Designing a minibinder for a Caenorhabditis angaria BAR domain protein

The target is a BAR domain-containing protein from the nematode Caenorhabditis angaria. Its binding site is largely helical, with some loop residues, and mixes hydrophobic side chains with polar ones. The binder has 75 residues and meets it with two helices. None of these designs has been made or tested, so all structures and outcomes are computed predictions.

Target sequence: MLSALSRDRVNKWLKKTPDLDDKVVEMSNEATTYHDQITKLVNAIQKQAKDCGSEKHPFGKAANGIRNYKDGMVTKSLAGKYDKMAEAMDKLMEANAEFGRKISSGCLSKCLSFRDVDCRDVDQQMKQLAKVCKDLESNRKKAEKDQNKNYLVDASLESLKKLTEDSLITLEKFNKASVVLLNATSSEYKKQLEAYNAEAAKIINF

Starting binder: RRDRRDRDRRDRRDRDRDRRFLRRFIGGLGKFFAKKLAKAFDYFDEDENPPVIILLMQEIFNNLGLVKELFKKFI

The two are predicted to dock like this:
């Protein structure tokens, strides 16, 4: 996979090439933005889902701490309250873990698939385009020194035209699909968050 | 039969100790979620954040709210 620095280098080559359609540069910048947003989203959801399912979950630790205190020092008048509080904390942990599993299956897996396939395909297409841009510059320098090498410039310009057409198609599909993915992810996450909040409200209403 | 005054003093001390335990314990949960929220701001870019980052912060805020509501029930 291309890193963020690699994507920046590709975009710099595209901007340096006057023969390249400005629309490709605009759509490539847009695609870079979506790729960054999807990567940030994957990292954040992975961290959150891991935390939600952690054996070190603060609600589970809280339940254990309350039970340990209750066993040693709690007055009889408060024993029932401590039991209810510990039970609520365990149920909140379970509800939060379920939320983590649901955002993993409903949100994260789709974002990972898109990053691993769609983002990679765009990066490979843009890398090929940047290589042709680089080759064009190199061949122009050769042709400045030797007019018999002008055919290399012509071949590079033809390659640039063909890759530009393919890149516009690829970028348009990617940018549209990115918007759909980001909107669908937001909608699913919100649905699961609302479900968790509703369950949590029931758990603490005793 | 024990002196009623002695029993009342023990009961008051037990309730005060339990209240102090609960206050410290709820405070610890609050600190944990506040630290988690501060760490979540590392993902926050003031210029360009996907909407889900904001919803992710809402999950943390909601957990802080749950801690507060439980504290109210037991204090």

1. What happens with isoleucine in place of Phe21 and phenylalanine in place of Leu29, both in the binder's first helix? The design ranks lower than the start. Position 21 keeps target Tyr69 but loses Ile66. The new ring at 29 adds target Phe59 to Pro58, Ala62 and Met89, while binder Phe25 loses target Ala62, so the extra bulk may displace a neighbour.

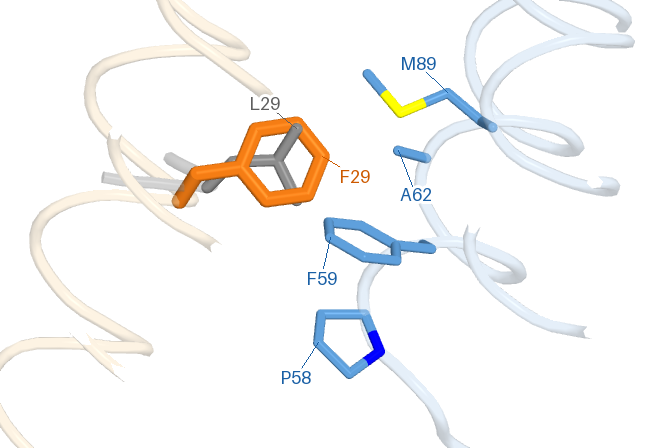
Phenylalanine (orange) in place of Leu29 (gray), with target Pro58, Phe59, Ala62 and Met89 (blue). The close-ups each come from a single predicted structure, whose polar contacts are dashed; the text goes by what most predictions agree on, which may be fewer bonds.

2. How does the binder fare with glutamate in place of Leu22 and isoleucine in place of Val67? It is predicted to bind worse, and cannot be placed reliably. Leu22 lies against target Tyr82 and Met85, whereas Val67 only grazes target Phe59. Burying a charge at 22 is the likelier cost.

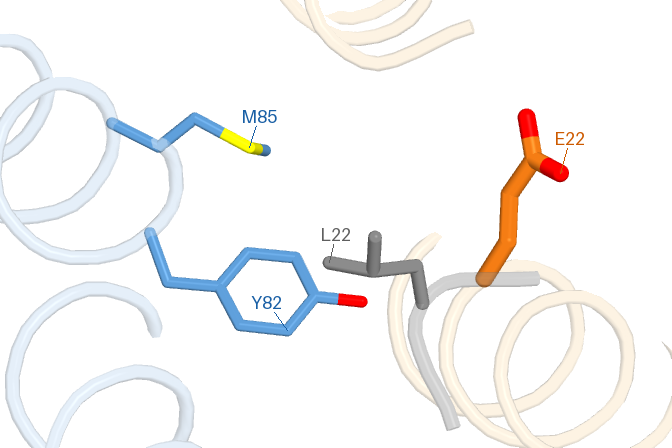
Glutamate in place of Leu22, with target Tyr82 and Met85.

3. What about histidine in place of Leu55 and alanine in place of Leu70, in the second helix? Computed binding goes down sharply, leaving the pose uncertain. Leu55 rests on target Tyr189 and Lys190, and Leu70 on target Met89, Ile204 and Phe206. A more polar ring and a lone methyl group may both replace leucine's hydrophobic surface poorly.

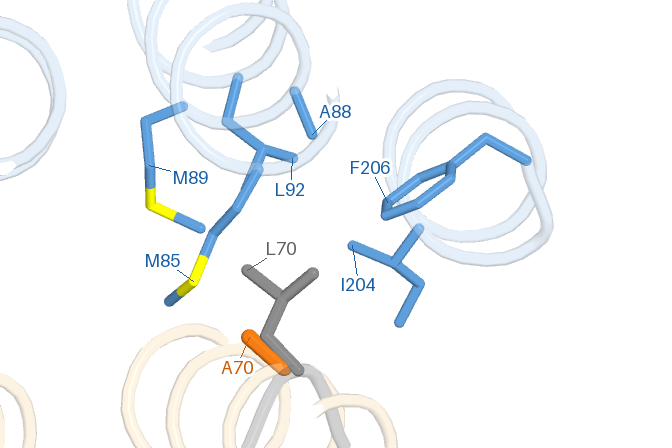
Alanine in place of Leu70, with target Met85, Met89, Ile204 and Phe206.

4. Suppose we put arginine in place of Phe21 and leucine in place of Pro51? The design ranks far lower, with no dependable pose. Phe21 covers target Ile66 and Tyr69, an awkward setting for a charge. Pro51 hardly reaches target Ser186, but it may help shape the second helix, so either substitution could be responsible.

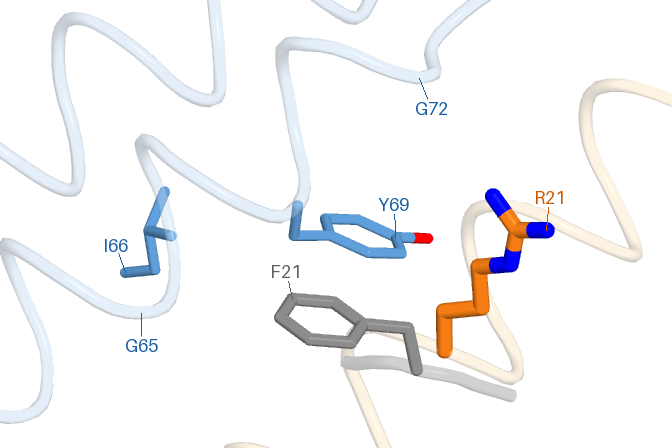
Arginine in place of Phe21, with target Gly65, Ile66 and Tyr69.

5. What follows from isoleucine in place of Leu55 and aspartate in place of Glu59? The binder is predicted to bind more weakly, and its placement becomes unclear. Glu59 hydrogen-bonds to target Gln48 and Asn96 while lying along Phe99 and Leu193; the shorter aspartate may lack that reach. Isoleucine, branched nearer the backbone, may also fit target Tyr189 differently.

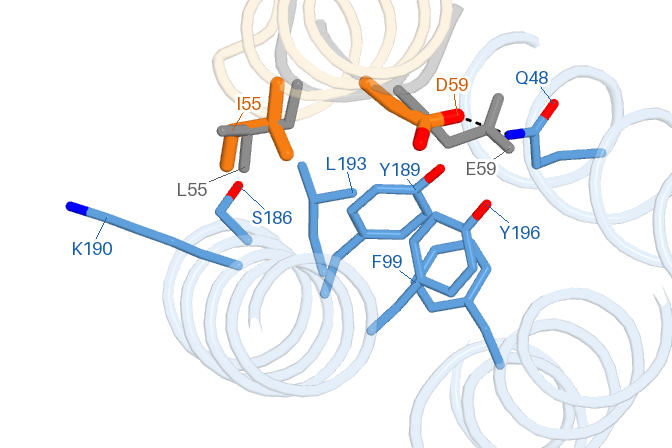
Aspartate in place of Glu59 and isoleucine in place of Leu55, with target Gln48, Phe99, Tyr189 and Leu193.

6. How about glutamate in place of Phe32 and lysine in place of Pro50? Computed binding goes down steeply, and no convincing complex emerges. Phe32 sits against target Pro58, a ring-on-ring contact that glutamate cannot reproduce. Pro50 touches target Gln37, and losing its rigidity may contribute too.

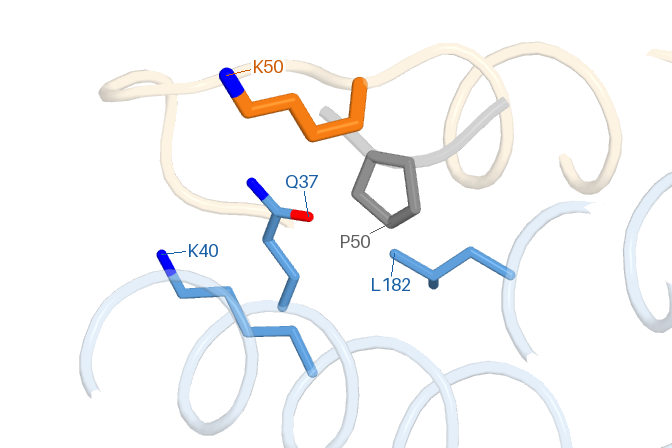
Lysine in place of Pro50, with target Gln37, Lys40 and Leu182.

7. What does serine in place of Asn62 do on its own? The modelled interface improves, and this design becomes the running best. Serine keeps the hydrogen bond to target Asn197 without asparagine's packing against it. Far away, binder Asp14 and Arg15 pick up target Val74 and Thr75, respectively. Perhaps the smaller side chain lets the whole binder settle differently.

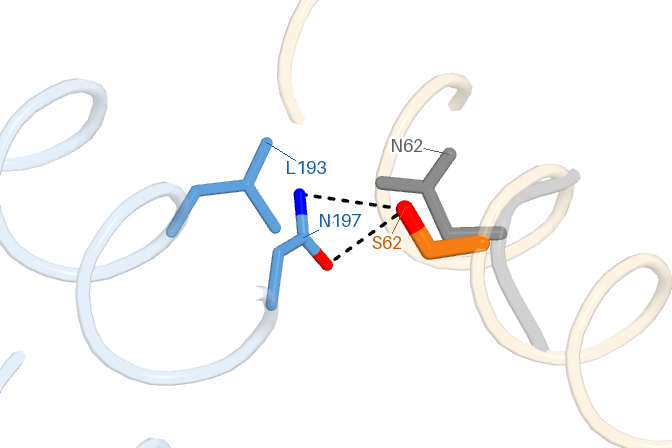
Serine in place of Asn62, with target Leu193 and Asn197.

8. With Ser62 carried forward, what comes of methionine in place of Leu55 and tryptophan in place of Leu70? The design is predicted to bind much worse. Methionine keeps target Tyr189 but trades Ser186 and Lys190 for Leu41. Tryptophan reaches target Ala88 and Leu92, yet both it and binder Lys73 lose target Phe206. The large ring may crowd this patch, so new contacts need not mean a better fit.

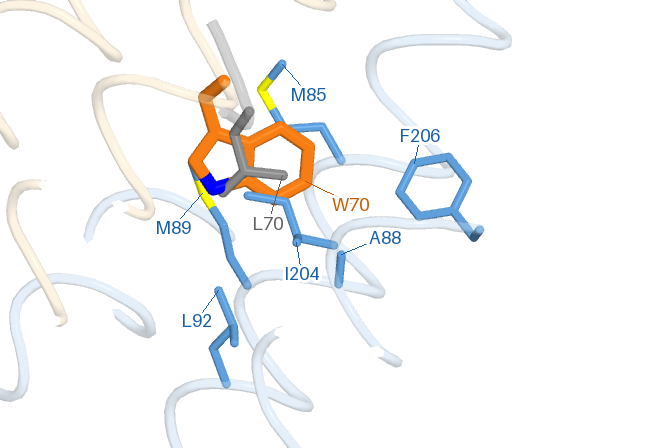
Tryptophan in place of Leu70, with target Met85, Ala88, Leu92 and Phe206.

9. Where do threonine in place of Asp14 and serine in place of Pro50 leave us? This design ranks below the running best. Position 14 shifts from target Val74 to Thr75, which binder Arg15 no longer touches. Serine gives up proline's contact with target Gln37 and finds no lasting partner. Both edges of the interface may therefore be looser.

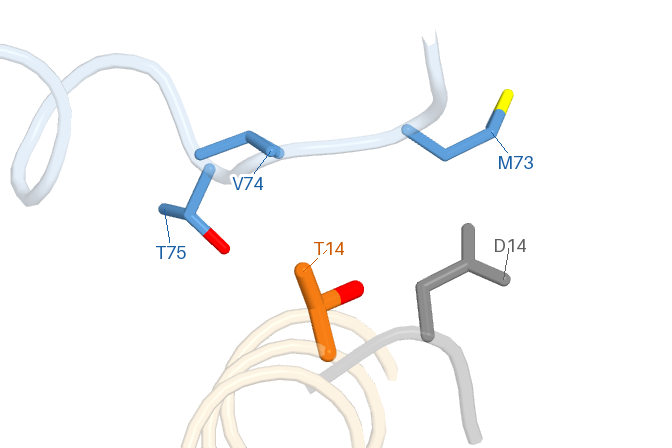
Threonine in place of Asp14, with target Met73, Val74 and Thr75.

10. What is the effect of leucine in place of Arg19 and isoleucine in place of Leu66? The binder is predicted to bind more tightly, and both substitutions join the running best. Arg19 merely brushes target Tyr82, whereas leucine meets target Leu78. At 66, isoleucine keeps target Ala200 and exchanges Ile204 for Leu92 and Tyr196. Both plausibly improve hydrophobic packing, though their shares cannot be separated.

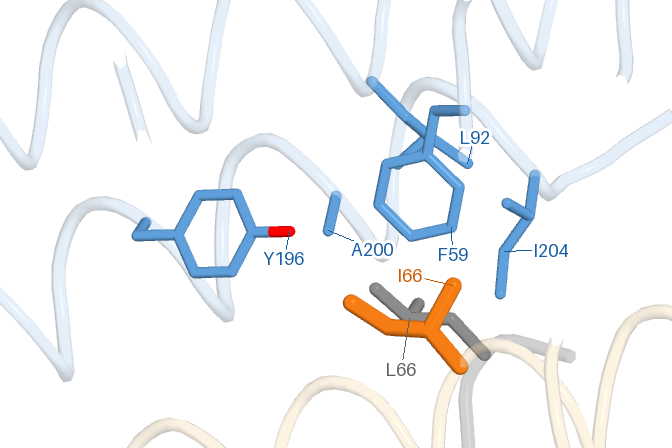
Isoleucine in place of Leu66, with target Leu92, Tyr196, Ala200 and Ile204.

11. What if we put glutamine in place of Asp18 and arginine in place of Lys36? The modelled interface deteriorates greatly. Asp18 hydrogen-bonds to target Tyr69 and Thr75, with a backbone bond to Tyr82; the longer, neutral glutamine loses these and simply leans on target Leu78. Binder Leu19 and Leu22 shed contacts too. Arginine preserves the salt bridge to target Asp51, which points to position 18 as the probable cause.

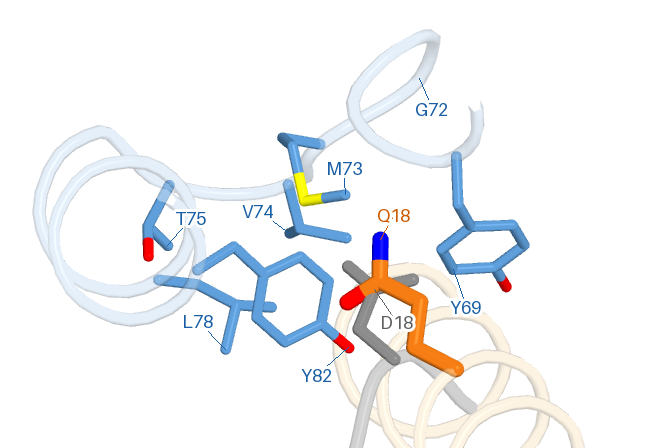
Glutamine in place of Asp18, with target Tyr69, Thr75, Leu78 and Tyr82.

12. What do you expect from histidine in place of Phe33 and aspartate in place of Asn63? The design ranks much lower and has no trustworthy pose. Phe33 covers target Pro58 and Phe59, while Asn63 touches that same Phe59 and hydrogen-bonds to target Tyr196. A more polar ring and a new charge may both be costly beside these aromatics.

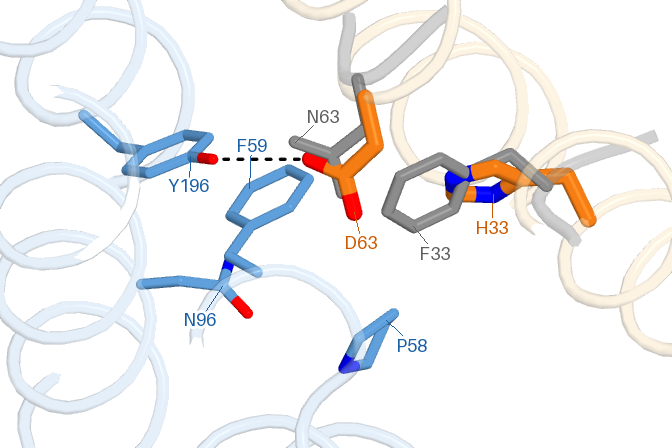
Aspartate in place of Asn63 and histidine in place of Phe33, with target Pro58, Phe59, Asn96 and Tyr196.

13. And asparagine in place of Arg15 with glutamate in place of Leu29? The binder is predicted to bind far more weakly, in an unresolved position. Arg15 lies along target Thr75 and Leu78, which asparagine may be too short to cover. Leu29 nestles among target Pro58, Phe59, Ala62 and Met89, none of which can balance a negative charge.

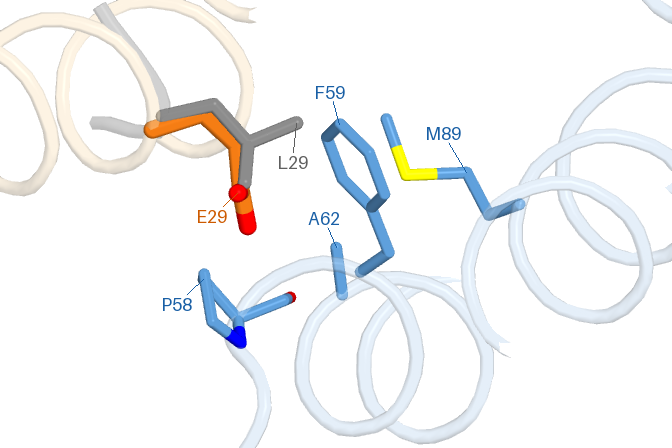
Glutamate in place of Leu29, with target Pro58, Phe59, Ala62 and Met89.

14. What results from lysine in place of Arg15 and threonine in place of Leu70? Computed binding goes down by a wide margin, and the pose is in doubt. Lysine retains the positive charge that Arg15 holds near target Lys81. Threonine is probably too small and polar for target Met85, Met89, Ile204 and Phe206, making it the stronger suspect.

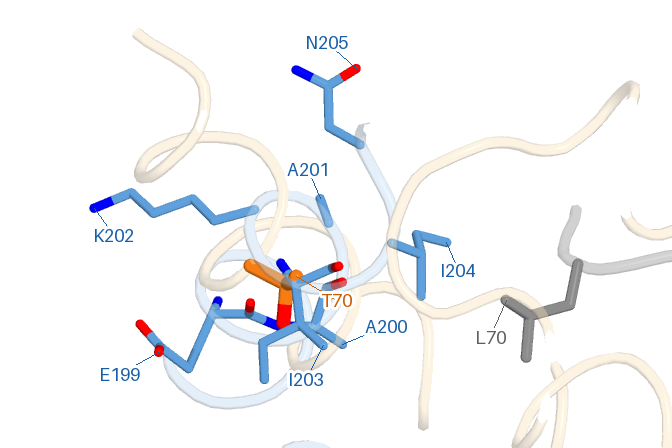
Threonine in place of Leu70, laid onto the earlier design's pose, with target Ala200, Ile203, Ile204 and Asn205.

15. How do tyrosine in place of Arg15 and valine in place of Phe21 perform? The design is predicted to bind better and takes over as the running best. Tyrosine keeps target Thr75 and Leu78, gains a backbone hydrogen bond to Thr75, and removes the charge near target Lys81. Valine still touches target Tyr69, and binder Leu22 gains a backbone bond to target Tyr82. Relief of repulsion may help, but neither substitution is tried alone.

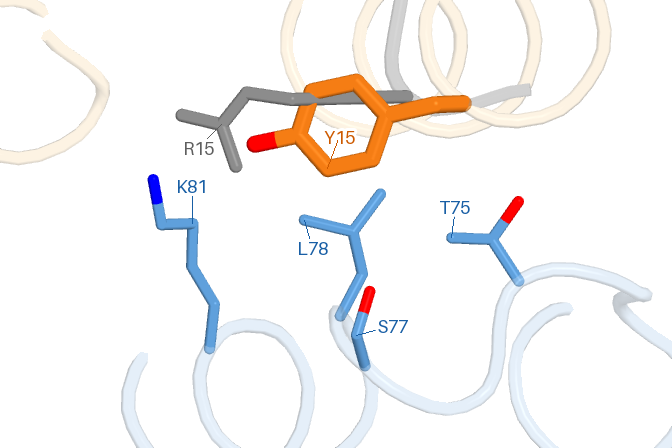
Tyrosine in place of Arg15, with target Thr75, Ser77, Leu78 and Lys81.

16. What changes with leucine in place of Glu59 and tyrosine in place of Asn63? Computed binding stays about level, and the running best stands. Leucine loses the hydrogen bonds to target Gln48 and Asn96, but keeps glutamate's packing and adds Tyr196. Tyrosine swaps the bond to target Tyr196 for bonds to His57 and Asn96, and lies against Phe59. Gains and losses appear to cancel.

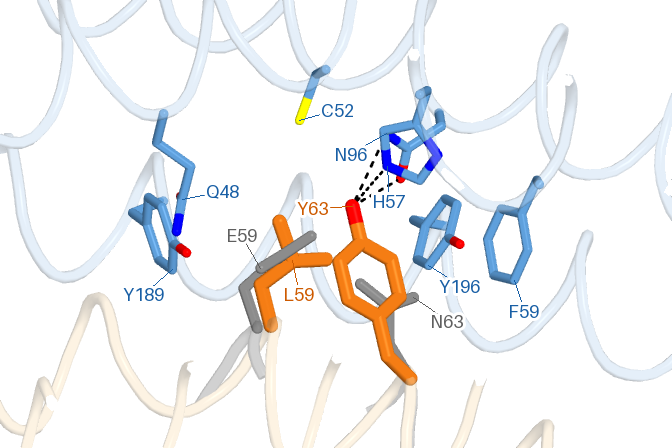
Leucine in place of Glu59 and tyrosine in place of Asn63, with target Gln48, His57, Phe59, Asn96 and Tyr196.

The overall best is design 15, which carries Tyr15, Leu19, Val21, Ser62 and Ile66. It ranks far higher than the start, and its interface is predicted with confidence.

Final binder: RRDRRDRDRRDRRDYDRDLRVLRRFIGGLGKFFAKKLAKAFDYFDEDENPPVIILLMQEIFSNLGIVKELFKKFI

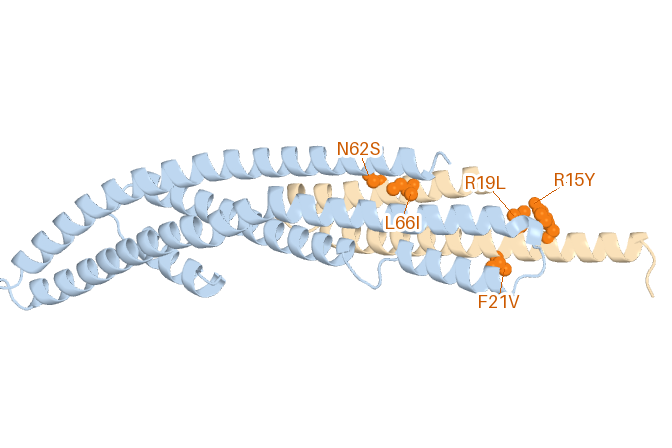
The final complex, with the target pale blue, the binder pale orange and side chains that differ from the start as orange spheres.

So what does this target want? Bearing in mind that most substitutions come in pairs, the predictions favor a hydrophobic face on the binder's first helix: Tyr15 and Leu19 against target Leu78, Leu22 against target Tyr82 and Met85, and Leu29, Phe32 and Phe33 around target Pro58. Valine suffices at binder position 21. On the second helix, they favor medium-sized aliphatic residues: Leu55 on target Tyr189, Ile66 against target Leu92 and Tyr196, and Leu70 by target Met85 and Ile204.

The favored polar contacts join binder Asp18 to target Tyr69 and Thr75, binder Lys36 to target Asp51, and the small binder Ser62 to target Asn197. Binder Glu59 and Asn63 supply further hydrogen bonds, though leucine and tyrosine together do about as well. The predictions argue against charges at binder positions 21, 22, 29 and 32, against replacing Asp18 or Pro50, and against anything much smaller, bulkier or more polar than leucine at 70.